The target was a SAM domain-containing protein from Rhizophagus.

Target sequence, possibly a single domain of the protein: MSTTSTTPVNPIVIQMPYPYSPSPSNTSIHPTSIHPILSPTTNHELPSVTEFFLNLNQKYNCNNVYSKFENAFLEEEIMVNAIKDLTDEQMIKLGIVKIGWQKNIRQAAQRY

Starting nanobody, numbered sequentially rather than by an antibody scheme: EVQLVESGGGLVQAGGSLRLSCVASGISLSDDVLAWYRQPPGNERDWVATIYDDTPAYADSVKGRFTVSRDNAKNTLYLQMNSLEPEDTATYYCWDITNSIWGQGTLVTVSS

Backbone model:
Amino acid sequence: MSTTSTTPVNPIVIQMPYPYSPSPSNTSIHPTSIHPILSPTTNHELPSVTEFFLNLNQKYNCNNVYSKFENAFLEEEIMVNAIKDLTDEQMIKLGIVKIGWQKNIRQAAQRY
Amino acid sequence: EVQLVESGGGLVQAGGSLRLSCVASGISLSDDVLAWYRQPPGNERDWVATIYDDTPAYADSVKGRFTVSRDNAKNTLYLQMNSLEPEDTATYYCWDITNSIWGQGTLVTVSS
């Protein structure tokens, strides 16, 4: 395989510029990528994906249905606070093939 | 020791049919979220179909032509592919989403 992907797996900097020099090489990157924010200041601490789906199983009194999806979320690095923004097609690709499951998951994720 | 092994690929003329199989060893596929993906030559891997609890979902490009199913007694996931088109040429992979395990792929080539 030739690797024609020049994406910066080891990202080096296509962004450059200092023409105006107020912004460093991480011009757009630092202002956007450094959100040292991941402290969850929401009204509920952000649960793990595992806890989120376990709680759904308990809420709907179902036999491990929602926990079956957790590994797909872990593999895609989807945190609970991003779940509300998933499209229906993205949910189906993660295995959530029934509309009721999609709606229940999105509804439970709204408060995060 | 835990493996998914796809088979059933090959060369087929447009309009033909193939059935792919994905046999699991070391785990049970029952109650898992399972999917088929494909990677056309030189392209990214594309979603084909997902099945959970006997409910399937399909990519629009294959709806009506492909059928995903499983046989729990044989620990096997199937993809029946009918009315094949040259654009279906790809390496087909099975994915156990629940356990996050991919198979090695089986090549399907559809000639016109």

All structures, and every verdict on whether a change helped, harmed or maintained binding, came from computation rather than measurement.

The first variant carried T50→H in the nanobody's CDR2, and the modelled interaction became weaker. Threonine had rested against V97, in a loop of the target, whereas the histidine variant could not be placed on the target with confidence. The larger ring may have been hard to accommodate there. The starting design was retained.

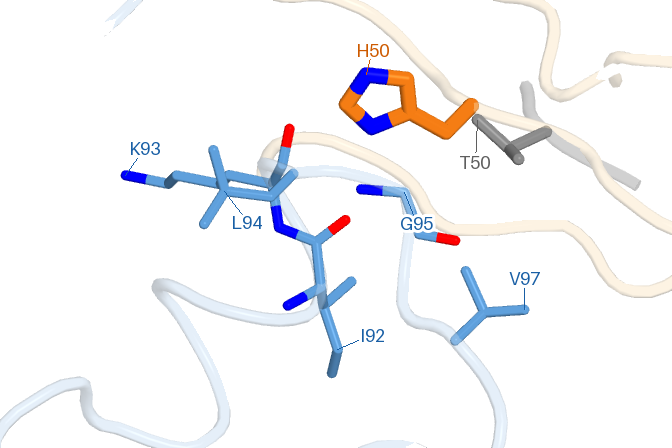
T50→H near target I92, K93, L94, G95 and V97, with the old side chain in gray, the new one in orange and target residues in blue. Throughout, dashed lines are the polar contacts of just the one model drawn; a bond that most other predictions lack is treated as absent in the text.

S100→G, in CDR3, left the modelled interaction about as strong as before. Serine had lain against target N71 and formed a hydrogen bond with E75. Glycine kept no consistent contact, and the nanobody shifted on the target. The serine's contacts therefore seemed dispensable, although removing them brought no advantage and the change was not kept.

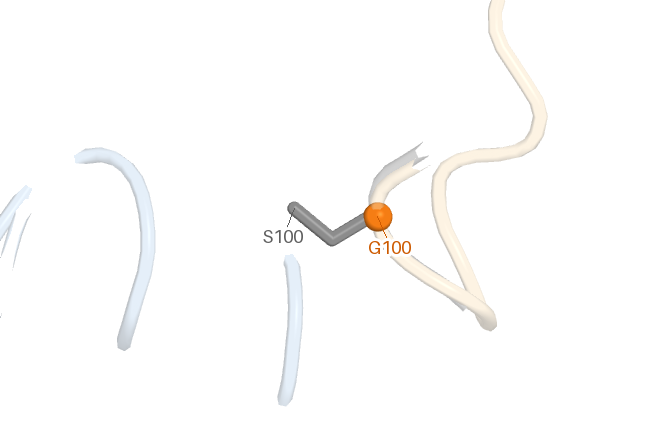
S100→G, with the old binder laid onto the new pose and no target residue close enough to be drawn.

The calculation was similarly indifferent to T50→G. Removing the side chain ended the packing against target V97, and no lasting contact replaced it. This suggested that the threonine's contact contributed little in the starting design, which remained the best design so far.

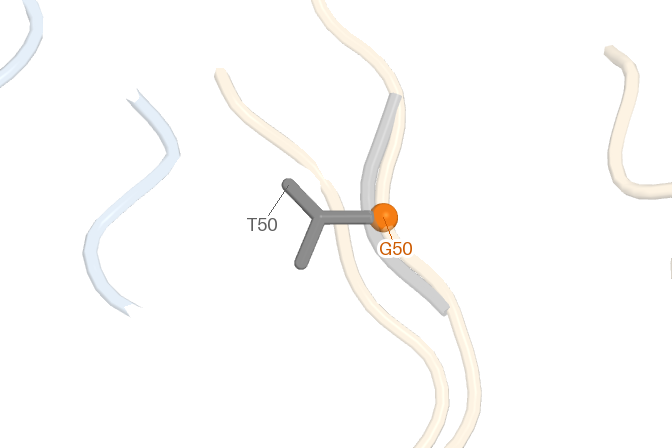
T50→G, with the old binder laid onto the new pose and no target residue near enough to show.

With A57→S in CDR2, the modelled interface neither improved nor deteriorated. Alanine had touched target V97, while serine lay against I92 and hydrogen-bonded to its backbone. As the pose shifted, binder D31 gained a salt bridge with target K68, and binder Y37 reached target E75 and E76. Binder V33, W47 and T50, however, lost their packing against target G95, I92 and V97, respectively. Gains and losses apparently balanced, and alanine stayed.

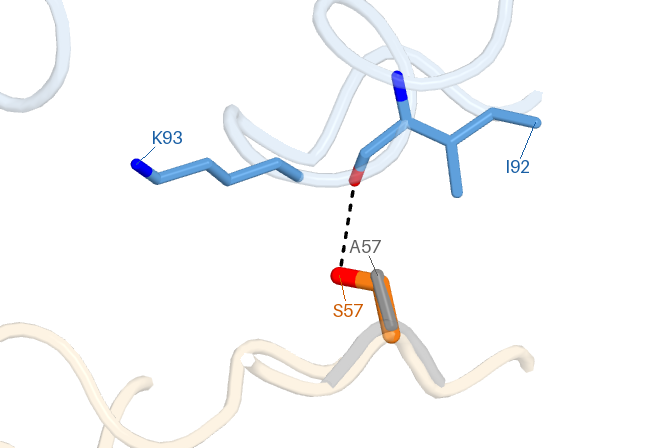
A57→S beside target I92 and K93, with the old binder laid onto the new pose.

V33→I, in CDR1, made the modelled interaction stronger. Valine had packed against target F69 and G95, and isoleucine preserved both contacts while also reaching K68. Its extra carbon probably filled this site more completely, since an aromatic ring, an unshielded glycine backbone and the hydrocarbon stem of a lysine all offer surfaces for nonpolar packing. This variant became the best design so far.

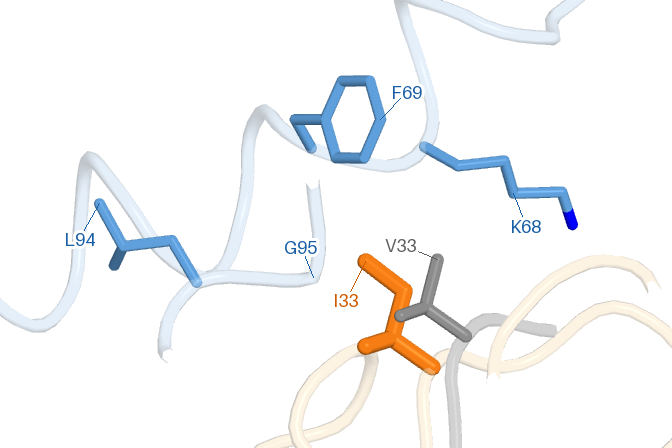
V33→I among target K68, F69, L94 and G95.

Three CDR2 changes, T50→F, D53→E and A57→Q, were together disfavored by the calculation. In the best design so far, T50 touched target V97, A57 touched I92 and V97, and D53 formed a salt bridge with K98 while lying against W101. The variant had no reliable pose. All three replacements were larger, so crowding was plausible, but no single change could be blamed, and none was kept.

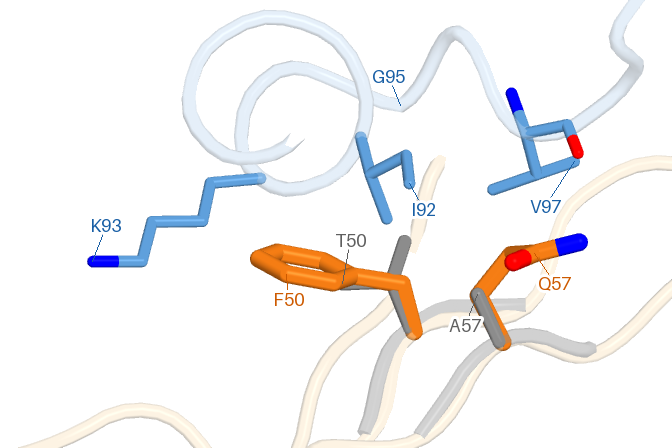
T50→F and A57→Q near target I92, K93, G95 and V97, with the variant laid onto the earlier design's pose.

The modelled interface deteriorated with Y52→Q. This CDR2 tyrosine had packed against target K68, F69 and W101 and hydrogen-bonded to the backbone of V65. With glutamine, no dependable binding arrangement emerged. A flexible amide may have been a poor substitute for a broad ring among these partly aromatic neighbours, and tyrosine was retained.

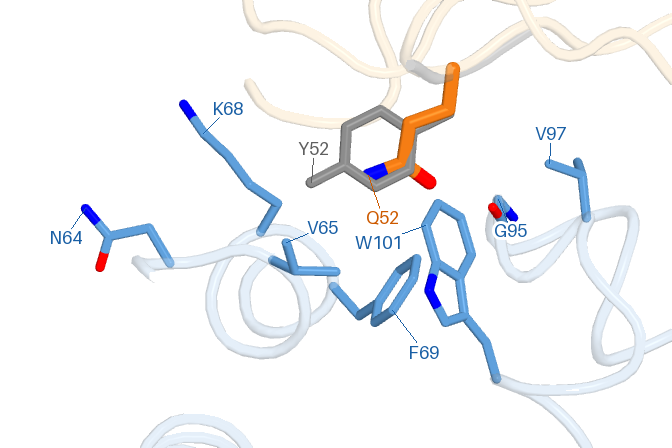
Y52→Q near target V65, K68, F69 and W101, with the variant laid onto the earlier design's pose.

I33→D made the modelled interaction much weaker and was discarded. Isoleucine's packing against target K68, F69 and G95 gave way to an uncertain pose. Although a nearby lysine might seem to invite an acid, burying a carboxylate against phenylalanine and backbone would cost it its water shell. The site appeared to call for a hydrophobic side chain.

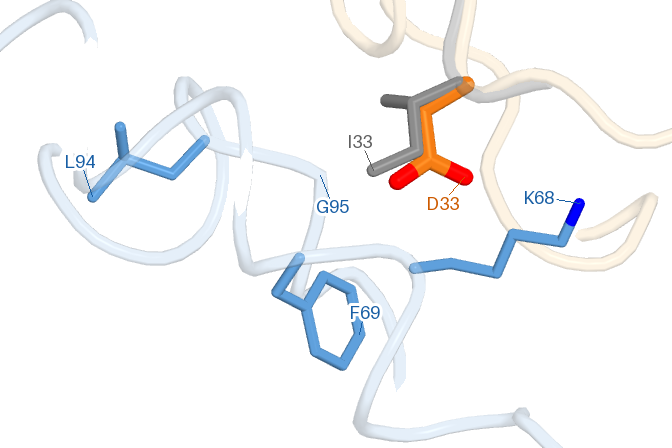
I33→D near target K68, F69, L94 and G95, with the variant laid onto the earlier design's pose.

Combining D31→E, Y52→F and I97→V, one change in each CDR, left the modelled interaction essentially unchanged. Glutamate kept the backbone hydrogen bond from position 31 to target K68 and added a salt bridge to it. Phenylalanine lost the hydrogen bond to target V65 but still packed against K68, F69 and W101, while valine, like isoleucine, touched target A72. The tyrosine hydroxyl thus looked expendable, though the new salt bridge could have masked a cost. The changes were not adopted.

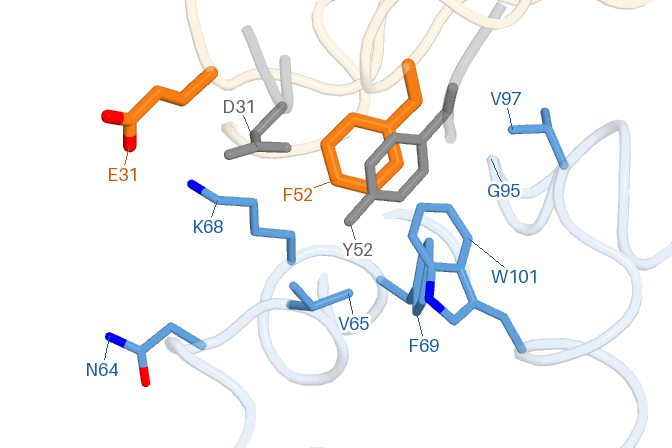
Y52→F and D31→E, with target V65, K68, F69 and W101 among the residues shown.

Y52→N, together with the CDR3 changes I97→M and N99→R, was also neutral in the calculation. Asparagine gave up the tyrosine's contacts with target V65, K68 and F69, but stayed against W101 and hydrogen-bonded to the backbone of G95. Methionine extended the packing at position 97 from target A72 to L94, and arginine, like the asparagine it replaced, only grazed target N71. Framework W102 also gained a hydrogen bond to target E75. A ring at position 52 was therefore not indispensable, perhaps because these new contacts compensated. The V33→I variant remained the best design so far.

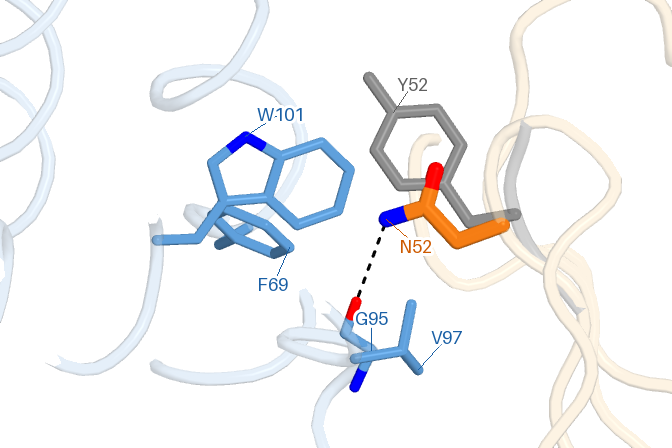
Y52→N near target F69, G95, V97 and W101, with the old binder laid onto the new pose.

N99→D made no appreciable difference to the modelled interface. Asparagine had only brushed target N71, and aspartate formed no persistent contact. Having accepted both a positive and a negative charge, this position probably lay at the solvent-exposed margin. Asparagine was left in place.

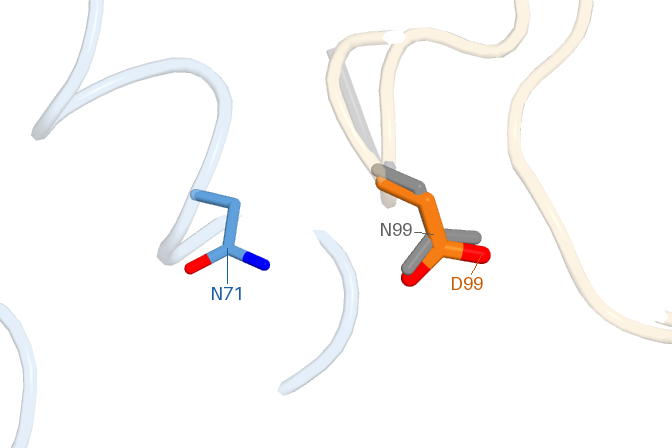
N99→D beside target N71.

At the neighbouring CDR3 position, T98→I weakened the modelled interaction. Threonine's backbone had hydrogen-bonded to target N71, and the variant could not be confidently positioned. Isoleucine has the same backbone atoms, so that bond alone did not explain the result. Added bulk or the missing hydroxyl may have disturbed the loop, and threonine was kept.

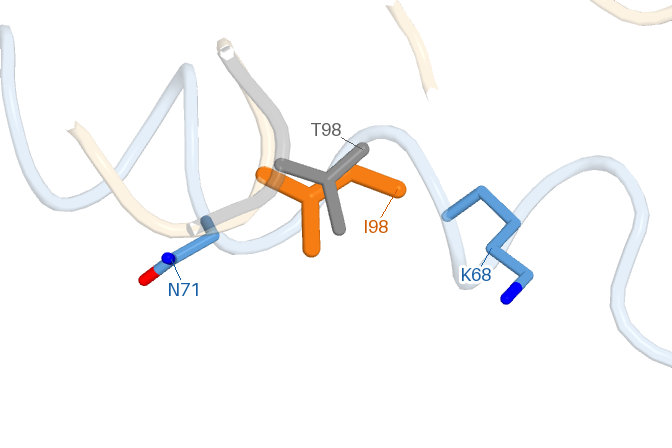
T98→I near target K68 and N71, with the variant laid onto the earlier design's pose.

The calculation disfavored D31→W in CDR1. Aspartate had made a backbone hydrogen bond to target K68, whereas tryptophan left the complex without a well-defined pose. Because glutamate had been tolerated in an earlier combination, an acid seemed better suited to this lysine than a bulky, uncharged ring. Aspartate stayed.

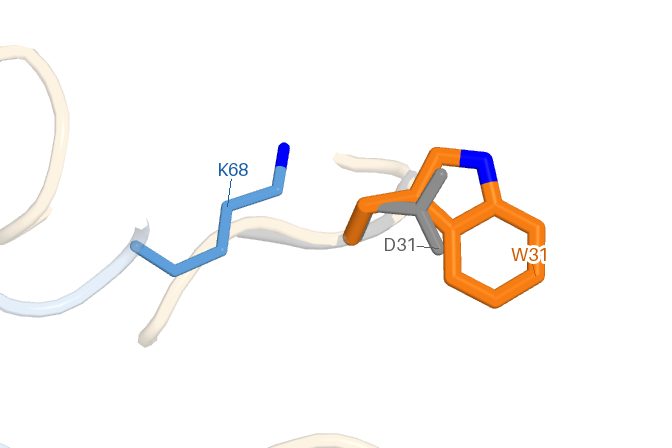
D31→W beside target K68, with the variant laid onto the earlier design's pose.

With I33→S, the modelled interface deteriorated sharply. No trustworthy pose replaced the one in which isoleucine packed against target K68, F69 and G95. Serine is uncharged, so the similar result with aspartate was probably not due to charge alone. Both lacked the nonpolar bulk of valine and of isoleucine, which was retained.

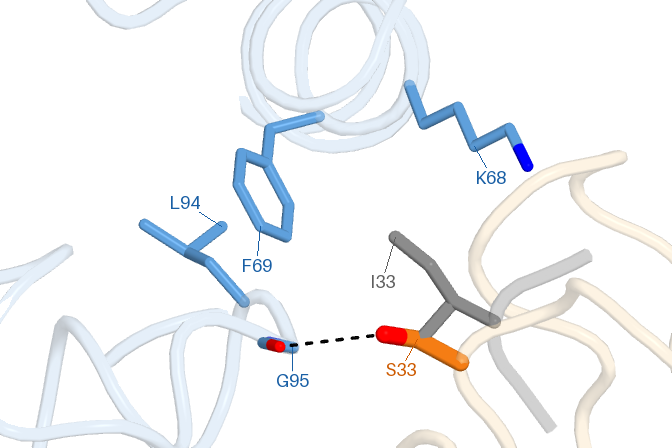
I33→S among target K68, F69, L94 and G95.

T50→S gave a weaker modelled interaction and was set aside. Threonine had packed against target V97, and with serine the pose became uncertain. Loss of a methyl group was not a sufficient explanation, since glycine had been tolerated, albeit before V33→I was introduced. The contacts did not resolve this difference.

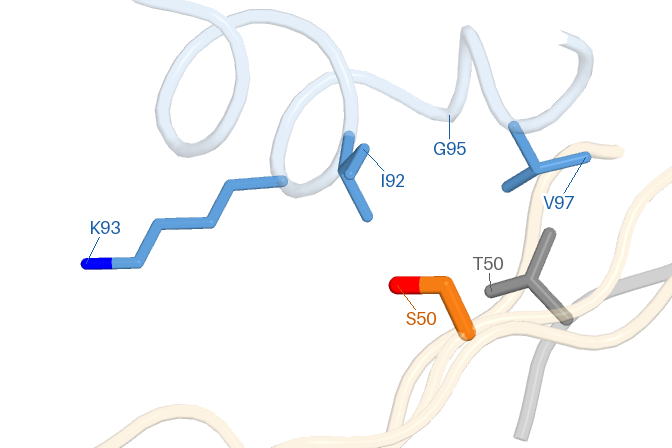
T50→S near target I92, K93, G95 and V97.

The modelled interface improved with T55→I in CDR2. Both residues packed against target V97 and K98, but isoleucine offered hydrocarbon in place of a hydroxyl, probably a better match for the valine and the lysine's aliphatic stem. Binder T50 also gained a hydrogen bond to the backbone of target K93. This variant, carrying V33→I and T55→I, became the best design so far.

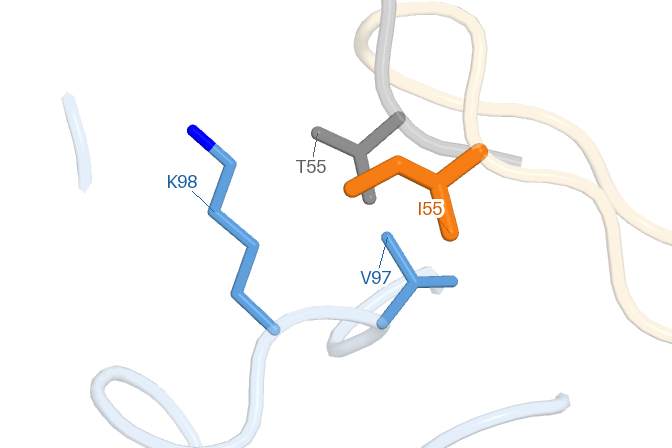
T55→I against target V97 and K98.

P56→T and A57→H in CDR2, combined with S100→G in CDR3, made the modelled interaction much stronger. Neither residue at position 56 held a steady contact. Whereas alanine had scarcely reached target I92, histidine packed against I92 and V97 and hydrogen-bonded to the V97 backbone. Glycine lost serine's hydrogen bond to target E75 and only skimmed N71.

The pose also shifted. Binder Y52 gained packing against target V97 and K98 while leaving F69, and binder W95 met target A72. The hydrogen bond from binder T50 to target K93 and the salt bridge from binder D53 to target K98 were lost. Histidine's contacts offered one possible explanation, and S100→G had been neutral in the starting design, but replacing proline could also have relaxed the loop. The gain could only be credited to the three changes together, and all were carried forward.

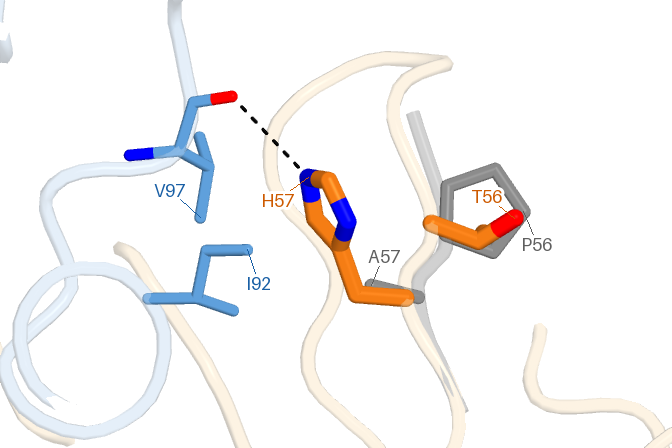
A57→H and P56→T near target I92 and V97, with the old binder laid onto the new pose.

Y52→L weakened the modelled interaction relative to this new best design. Tyrosine had spanned target K68, V97, K98 and W101, whereas leucine reached only V97 and W101. Target K68 also lost its salt bridge with binder D31 and its packing against binder I33. Hydrophobicity alone seemed insufficient in this pose, where the ring's reach may have helped hold CDR1 against the target. Tyrosine was kept.

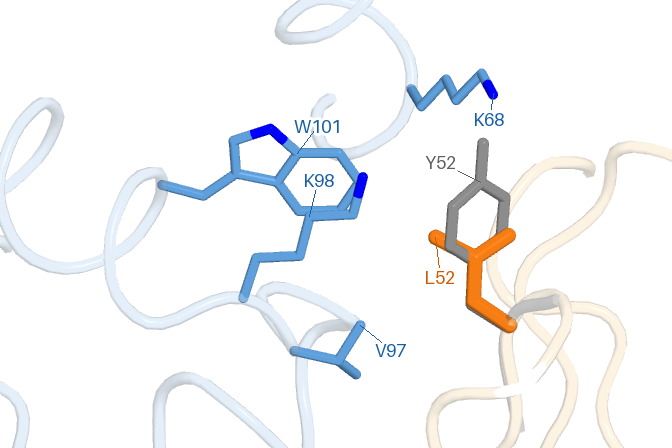
Y52→L among target K68, V97, K98 and W101.

The best design overall thus carried V33→I, T55→I, P56→T, A57→H and S100→G. It had a confidently modelled interface and was strongly favored over the starting design by the calculation.

Its sequence was: EVQLVESGGGLVQAGGSLRLSCVASGISLSDDILAWYRQPPGNERDWVATIYDDITHYADSVKGRFTVSRDNAKNTLYLQMNSLEPEDTATYYCWDITNGIWGQGTLVTVSS

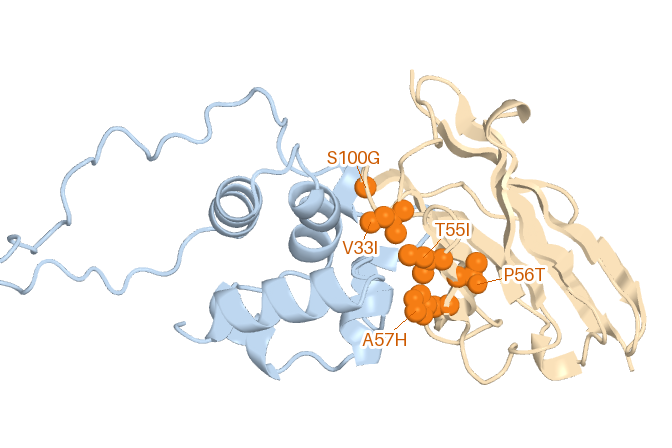
The final complex, with the target in pale blue, the binder in pale orange and the side chains that differ from the start as orange spheres.

Taken together, the predictions favored nonpolar packing on two neighbouring parts of the target, the helix bearing K68 and F69 and the stretch from I92 to W101. The clearest preference was for a branched hydrophobic residue at binder position 33, ideally isoleucine among those tried, against target K68, F69 and G95. Isoleucine was also favored at 55, against target V97 and K98, while an aromatic ring at 52 covered the surface between target K68 and W101. Histidine at 57, supported only in combination with T56 and G100, joined framework W47 against target I92. Polar support came from an acid at 31 facing target K68 and from the backbone of T98 bonding to target N71, whereas positions 99 and 100 appeared permissive.

The predictions argued most strongly against small polar or acidic residues at 33. They also disfavored tryptophan at 31, isoleucine at 98, histidine or serine at 50, and glutamine or leucine at 52. New hydrogen bonds and salt bridges did not reliably strengthen the modelled interaction, and both single changes that did so placed more hydrocarbon against a surface the nanobody already touched.